Researcher: This site poses a mixed chemical problem: exposed aromatic and aliphatic side chains need covering, while nearby arginines and histidines need polar partners. The target is a DUF5776 domain-containing protein from Lentilactobacillus, possibly just one domain of it, and the binder is a helical minibinder.

Target: MNYSSSLLRLNASFSWPFILKPWFFTTKKIYLYKHGMFKKSQRITTYPKQKRINRPMFVVTGYARSKGGALRYKVRDVNHHSKTDRKRGYITANQKYVVNVYYKTMPKHKRITVINPKGIYLYKTKSLRGQTKHFKKGTHLRVKKLVKHNLSTRYQLTNGKYVTVNKKLIIQGNY

Starting binder: MKLSADEMIELFKKKVKEFIKNGNNKELYKFLKKMREIFKKNYKDAIEQFPEYWEFYLQIEDLIEALEELQ

The predicted pose of the binder on its target:
């Protein structure tokens, strides 16, 4: 069986489970590079420092190291509705610049606030089955506990149902 | 709702592997277009709130584009 170069590329990139590495959220200016050896001429995209709700998100699809051994993340830009959406390349793995987009801790005083302008949804299960109620921006929610789900987490509310822990959509605290 | 987004992803992975193994590119293309629409319509909120599900949607788009390049 002789596959075309497009199908060979498809086979090579269709790797399941693709490792769901922590999704990263830039807190400072970063660049997307064509290669893991960071050269100015190979910058594809500039990501300025932005307000929390506008910060870019990435999925890690692989790793590389610079000549000096510095770790780099191979990524896909997953900023739905952005001009940069779908772009691939390499970003810094330095935690001063990129952090996990998902909360891994309980909120102090067990409160969160919805910050996404489009709100968030409530789900009956942590696997996101049984979508029900919508919570608009500004809603304060009482969190019962943090639960693990695959390589991510969910907040279980006091009613036993689940919401996102995405830092772009919610913030810990009562704001 | 019958299947979660996670269950749909596992079904998708199995089906795509089968189509590729058997060389059924025409049926794979038809299946990918159908899955794209199902995810866009029936899992809209999942892809908005969870970047891993948006990445899955983008992988469907990548597969469709790869097959269109064969023509």
């Amino acid at each position: 069986m002789n596959y075309s170069s497009s199908l060979l590329r498809l086979n090579a990139s269709f790797s399941w489970p693709f490792i769901l590495k922590p999704w990263f959220f830039t807190t400072k200016k970063i660049y997307l590079y064509k290669h893991g050896m960071f050269k100015k001429s190979q910058r594809i995209t500039t990501y300025p420092k932005q307000k929390r709700i506008n910060r870019p998100m990435f999925v890690v699809t692989g790793y590389a190291r610079s000549k000096g051994g510095a770790l780099r993340y191979k990524v896909r830009d997953v900023n739905h509705h952005s001009k940069t959406d779908r772009k691939r390349g390499y970003i810094t793995a330095n935690q001063k610049y990129v952090v996990n987009v998902y909360y891994k801790t309980m909120p102090k005083h067990k409160r969160i606030t919805v910050i996404n302008p489009k709100g968030i949804y409530l789900y009956k299960t942590k696997s996101l089955r049984g979508q029900t109620k919508h919570f608009k921006k500004g809603t304060h929610l009482r969190v019962k506990k943090l639960v693990k789900h695959n390589l991510s987490t969910r907040y279980q509310l006091t009613n036993g149902k689940y919401v996102t822990v995405n830092k772009k959509l919610i913030i810990q605290g009562n704001y | 709702m019958k299947l979660s987004a996670d269950e749909m992803i596992e079904l998708f992975k199995k089906k795509v592997k089968e189509f590729i193994k058997n060389g059924n590119n025409k049926e794979l293309y038809k299946f990918l277009k159908k899955m794209r629409e199902i995810f866009k319509k029936n899992y809209k909120d999942a892809i908005e709130q969870f970047p891993e599900y948006w990445e899955f949607y983008l992988q469907i788009e990548d597969l469709i584009e790869a097959l269109e390049e064969l023509q």

Modeller: All structures and binding outcomes here are computed, not measured in a lab. Each trial changes the binder and is compared with the incumbent, the best design so far.

Researcher: To decide what to keep, should the E7M+Q49V variant bind worse than the incumbent?

Modeller: Yes, far worse by prediction, with no reliable placement. E7 in the first helix forms a salt bridge with the target's R129, while Q49 in the second rests on its L169 and makes a backbone hydrogen bond to its N166. Both become nonpolar, and either could be responsible.

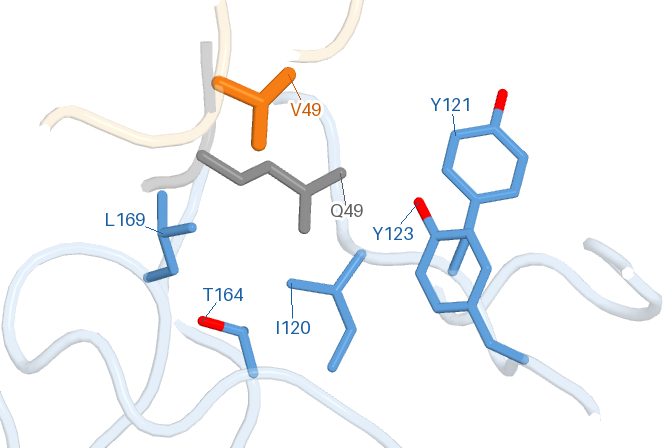
Q49V near the target's Y121, Y123 and L169, with the old side chain gray, the new one orange and target residues blue. Here and below, any dashes link polar atoms that lie close in one sampled model; the text follows the consensus of the predictions, so the two can differ.

Researcher: Is binding worse or better with E52R+Y53F?

Modeller: Much worse, the prediction says, and the pose is again uncertain. In the third helix, E52 lies against the target's W23 and hydrogen-bonds to its Y102, and Y53 touches its L128. Reversing a charge may matter more than deleting a hydroxyl, but the two aren't separated.

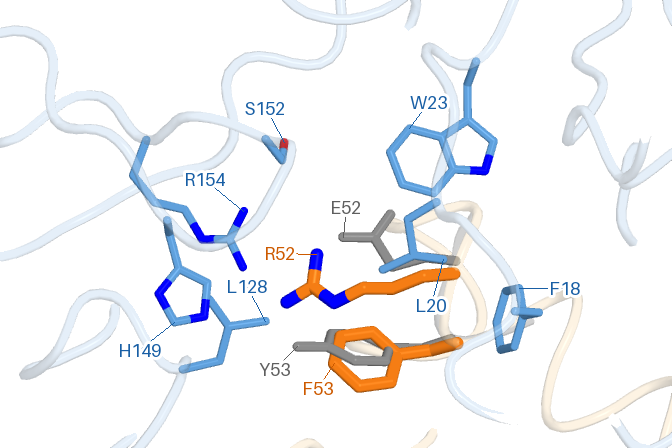
E52R+Y53F laid onto the earlier pose, near the target's W23, L128 and R154.

Researcher: Might E7W+K13L+W54L be expected to bind more poorly?

Modeller: No, binding should be similar, so the incumbent stays. W7 gives up the salt bridge, while L13 adds the target's F14 to an existing contact with its W16. L54 still meets the target's V78 and H80 but loses tryptophan's hydrogen bond to D85. Either the lost bonds are dispensable or gains offset them.

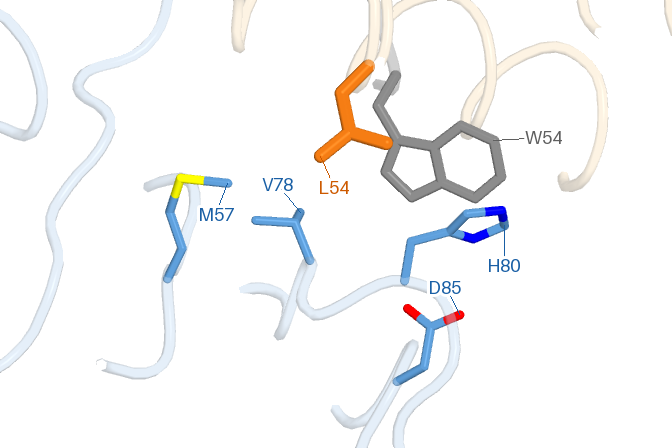
W54L beside the target's V78, H80 and D85.

Researcher: Say whether L63M+A66N+E69P hurts or helps.

Modeller: Neither, as modelled, and it isn't kept. M63 covers the target's L10 and F14 as leucine does, N66 only grazes the L10 that alanine rests on, and position 69 has no lasting contact either way. This end of the third helix seems fairly tolerant.

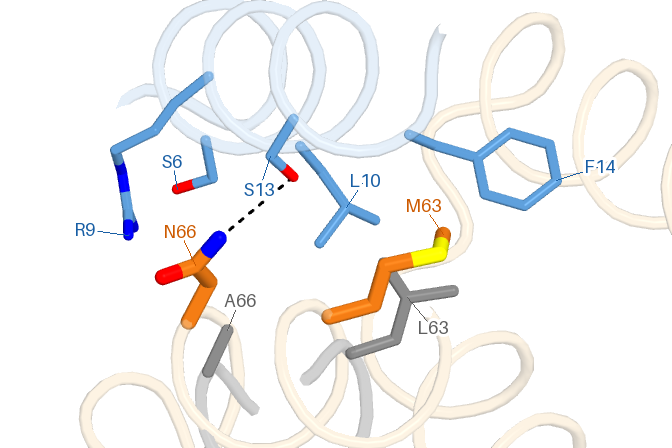
L63M+A66N near the target's L10 and F14.

Researcher: Does K2Q+D62Q undermine what the incumbent does well?

Modeller: Yes, predicted binding falls sharply. The binder's D62 forms salt bridges with the target's R76, R86 and R88, whereas neutral glutamine merely leans on R76. Position 2 has little contact before or after, so the lost negative charge is the likelier cause.

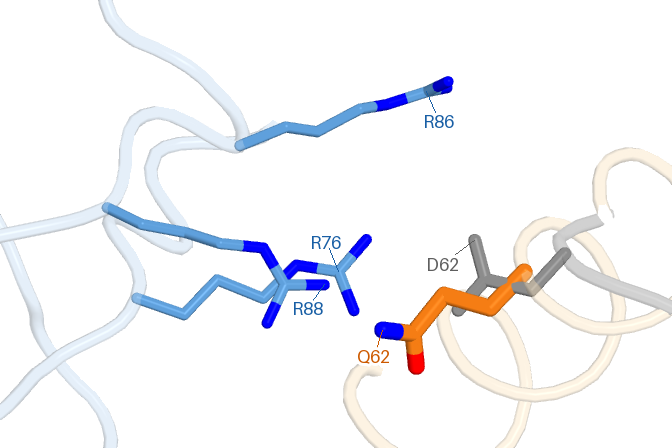
D62Q facing the target's R76, R86 and R88.

Researcher: Will Q59N+L67V let the binder engage more strongly?

Modeller: No, less strongly in the prediction. Shortening Q59 moves its contact from the target's F18 to W16, and position 67 stays marginal. The binder's I9 and F12 also lose the target's W16 and F14, respectively, suggesting poorer cover of that aromatic loop.

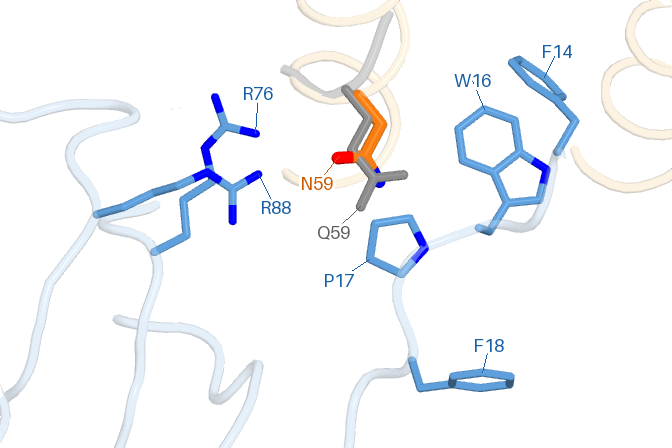
Q59N beside the target's F14, W16 and F18.

Researcher: Should Q49E+P51V+W54Y bind worse than the incumbent?

Modeller: No, it should bind better, and all three changes carry forward. E49 keeps glutamine's contacts, adds packing against the target's I120 and Y121, and hydrogen-bonds to its Y123 and Y121 backbone. V51 retains proline's nonpolar seat on the target's W23, M57 and V78, and gains a backbone hydrogen bond to its Y102, plausibly because valine has the amide hydrogen proline lacks. Y54 preserves tryptophan's contacts, including the bond to the target's D85. The credit can't be divided.

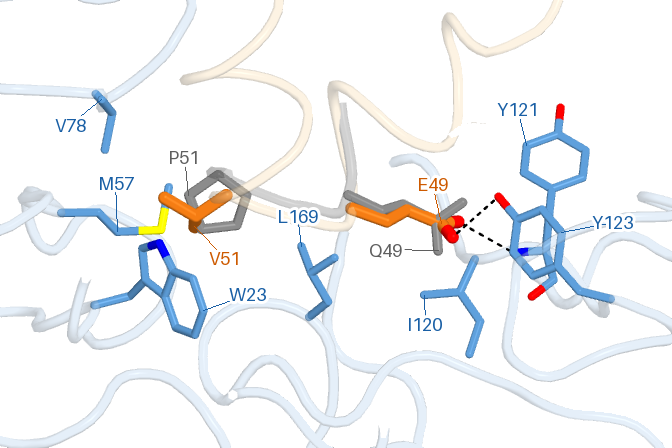
Q49E+P51V among the target's W23, M57, V78, Y121 and Y123.

Researcher: Is binding worse or better with I20F+N25I?

Modeller: Better, by prediction, and this becomes the incumbent. I20 only brushes the target's N11, but F20 lies against its W16. N25 has no stable partner, but I25 meets the target's Y3. Covering these exposed rings with nonpolar side chains probably extends the interface, though neither change is tested alone.

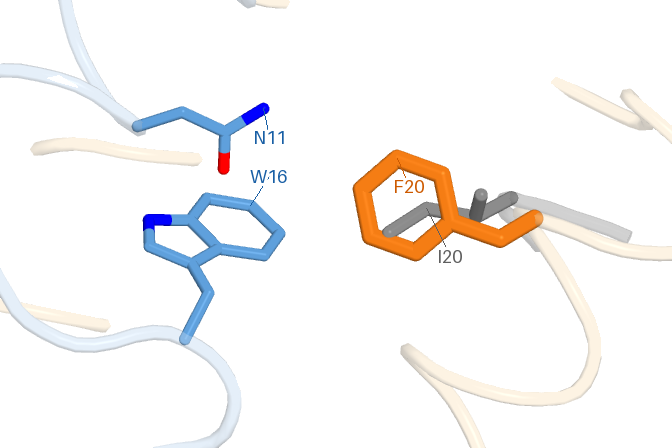
I20F near the target's N11 and W16.

Researcher: Might K2R+K13R+E52S bind more poorly?

Modeller: Yes, far poorer binding is expected, with no dependable pose. In the incumbent, K2's backbone bonds to the target's R129, and K13 lies along its P17 and F18. Both keep their charge, whereas serine probably cannot span the target's L20, W23 and Y102 as E52 does. Losing E52 again accompanies a collapse, which is suggestive without being proof.

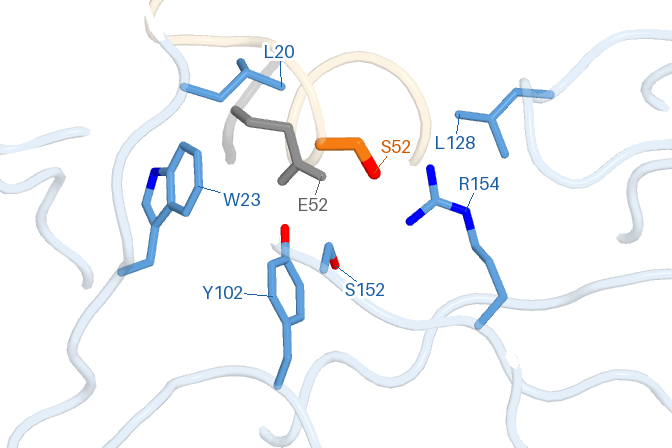
E52S laid onto the earlier pose, near the target's L20, W23 and Y102.

Researcher: Say whether E48S+E49Q+V51E hurts or helps.

Modeller: It hurts predicted binding badly and leaves the placement unresolved. The changes remove the glutamate bonded to the target's H80 and H81, restore the original glutamine at 49, and put a charge where valine meets its W23, M57 and V78. Burying that charge is probably costly, though the others may contribute.

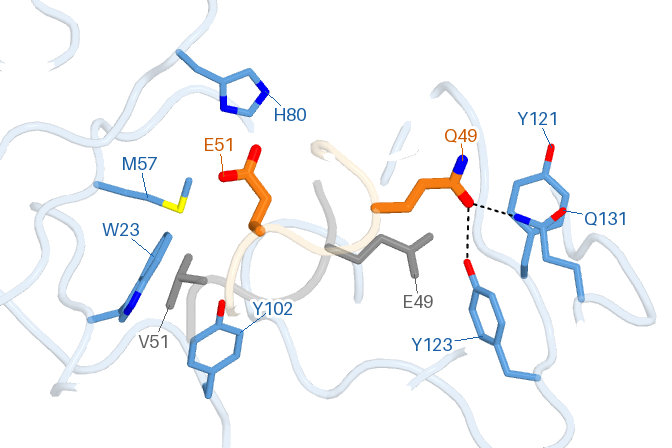
E49Q+V51E near the target's W23, M57, Y121 and Y123.

Researcher: Does F12L+A66N undermine the incumbent?

Modeller: Yes, modelled binding is weaker. F12 rests on the target's F18, while L12 meets F14 instead, and position 66 shifts from the target's S6 to L10. A66N appeared earlier in a neutral trial, so I suspect the lost aromatic ring, although the background differs.

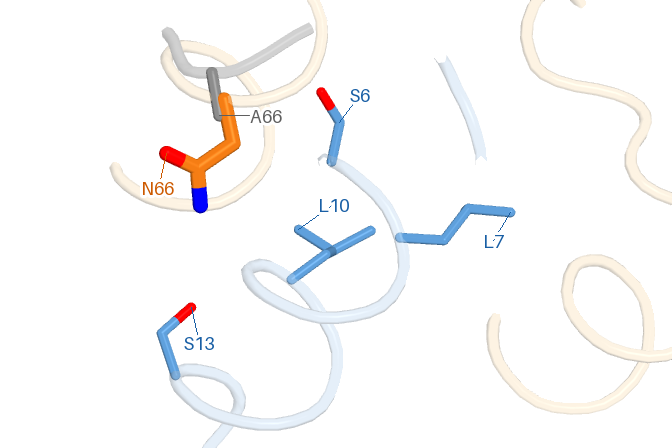
A66N near the target's S6 and L10.

Researcher: Will F50Q+Q59R+E65Y let the binder engage more strongly?

Modeller: No, much less strongly, as computed. F50, in the loop before the third helix, nestles among the target's Y123, L128, R154 and T164. Glutamine hydrogen-bonds to T164 but loses Y123. R59 trades the target's F14 for W16 and a bond to its S13 backbone, and Y65 forfeits a salt bridge with its R86. The new hydrogen bonds apparently don't repay the losses.

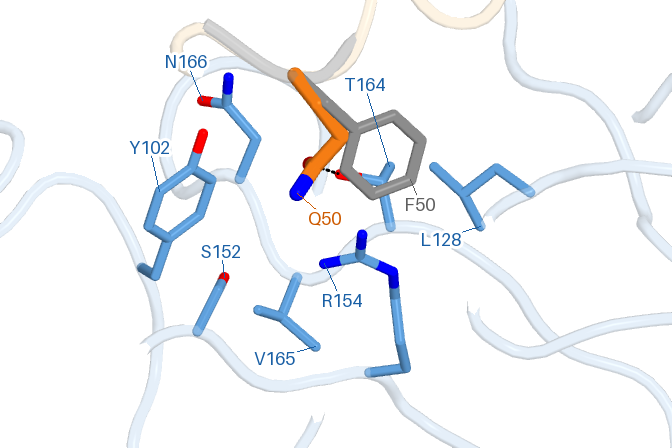
F50Q among the target's L128, R154 and T164.

Researcher: Should Y43Q+A46V+L67R bind worse than the incumbent?

Modeller: Yes, it should be far worse, and no convincing pose emerges. The contacts don't explain this: Y43 and A46 scarcely reach the target's L128, and L67 has no regular partner. The binder's own helix packing might be disturbed.

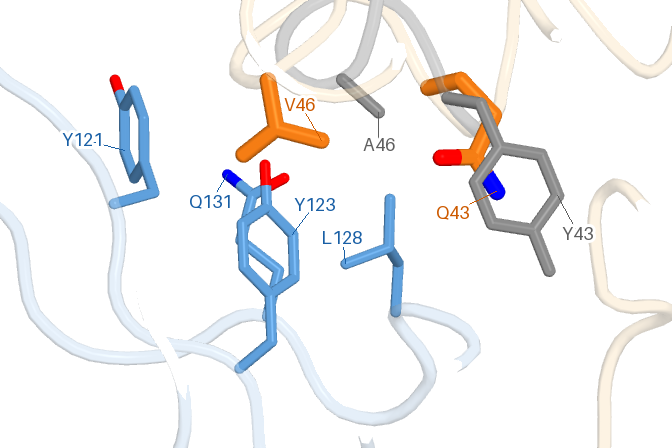
Y43Q+A46V laid onto the earlier pose, near the target's Y123 and L128.

Researcher: Is binding worse or better with S4T+V51Q+L63M?

Modeller: Much worse in the prediction. T4 keeps serine's contact with the target's R129, and position 63 moves from its L10 to F14. Q51 abandons the target's M57 and V78 for L20 and the K21 backbone. Since L63M was tolerated in another combination, a polar residue at 51 is again the main suspect.

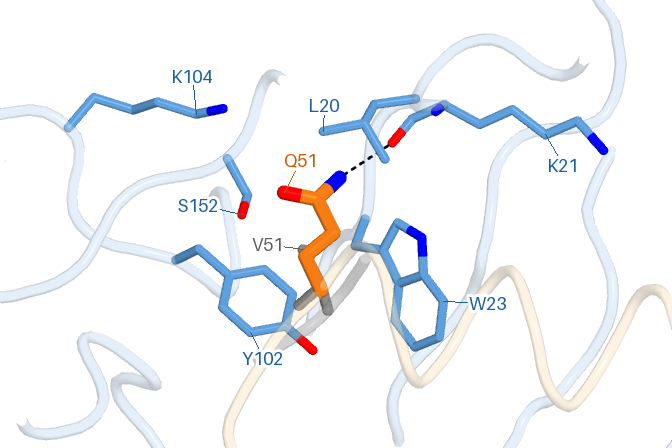
V51Q with the old binder laid onto the new pose, near the target's L20, K21 and W23.

Researcher: Might D45H+Q59E bind more poorly?

Modeller: Yes, poorer binding is expected. H45 still touches the target's Y121 and Q131, but its hydrogen bond switches from Q131 to Y121. E59 bonds to the target's S13 and leaves its F14 and F18, rings that may suit neutral glutamine better. The binder's E55 also loses its salt bridge to the target's R76.

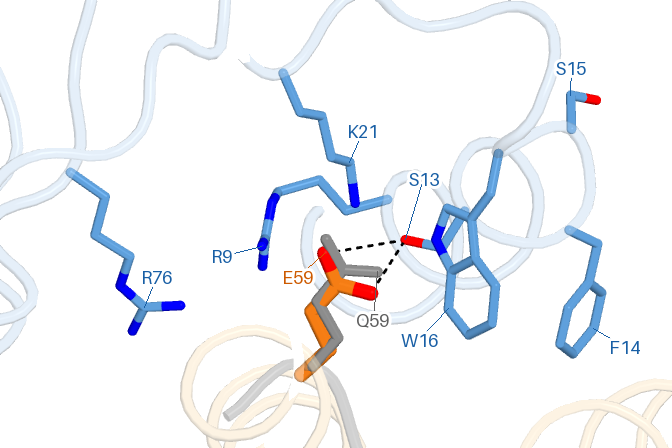
Q59E near the target's S13, F14 and W16.

Researcher: Say whether L3D+L58Q+L70H hurts or helps.

Modeller: It hurts greatly by prediction, leaving no trustworthy pose. L3 is peripheral, but L58 lies along the target's R76 and R86, and L70 covers its Y3 and L7. Making these leucines polar could weaken either that packing or the binder's fold.

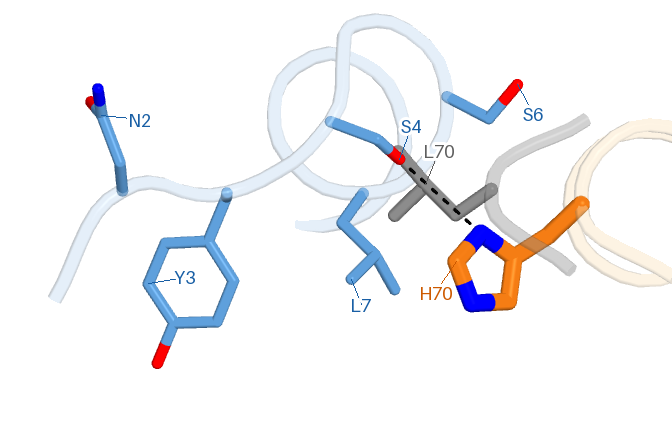
L70H near the target's Y3 and L7.

Researcher: Does E55Q+L63F undermine the incumbent?

Modeller: Yes, expected binding drops steeply. E55 touches the target's F18 and V59 and pairs with its R76. Q55 instead hydrogen-bonds to the target's W23 and the backbone of I19 and K21, while F63 leaves its L10 for F14. The lost charge pair may matter, though the bulkier ring could too.

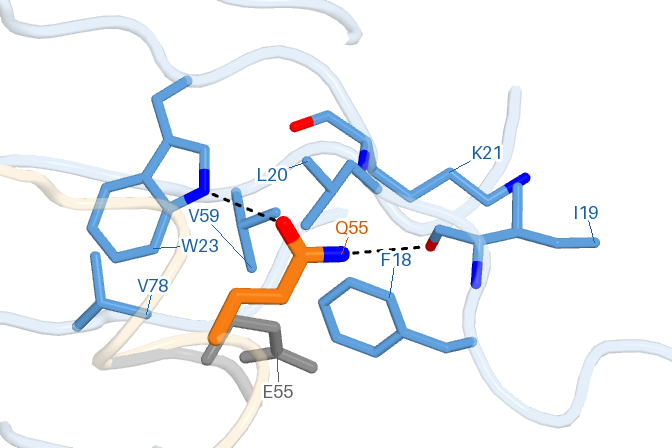
E55Q near the target's F18, I19, K21 and W23.

Researcher: Which design comes out best overall?

Modeller: The one carrying I20F+N25I+Q49E+P51V+W54Y. It is predicted to bind far better than the start, with a confidently modelled interface.

Final binder: MKLSADEMIELFKKKVKEFFKNGNIKELYKFLKKMREIFKKNYKDAIEEFVEYYEFYLQIEDLIEALEELQ

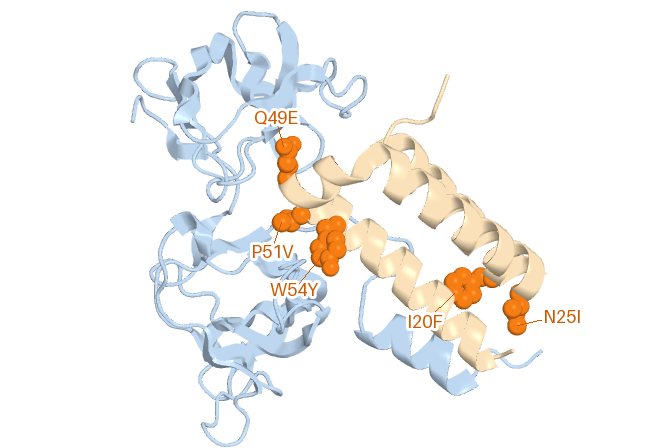
The final complex, with the target pale blue, the binder pale orange and side chains that differ from the start as orange spheres.

Researcher: What does this target want from a binder?

Modeller: The changes came in groups, so individual preferences are inferences. At the centre, the predictions favor E49 bonding around the target's Y121 and Y123, aromatic F50 against its L128, and compact, nonpolar V51 on its W23, M57 and V78. They also favor E52 reaching the target's Y102, and a ring at 54 that can hydrogen-bond to its D85, although leucine there was tolerated.

Acidic residues at binder positions 55, 62 and 65 suit the target's arginine cluster of R76, R86 and R88. The binder's F12, F20 and neutral Q59 cover the target's F14, W16 and F18, while its nonpolar I25 and L70 cover the target's Y3.

The predictions argue against neutralizing the binder's acids at 55 and 62, replacing E52, or making positions 50, 51, 58 and 70 polar. Extra hydrogen bonds don't appear to compensate for lost packing and salt bridges, and even residues with little target contact may be risky to change.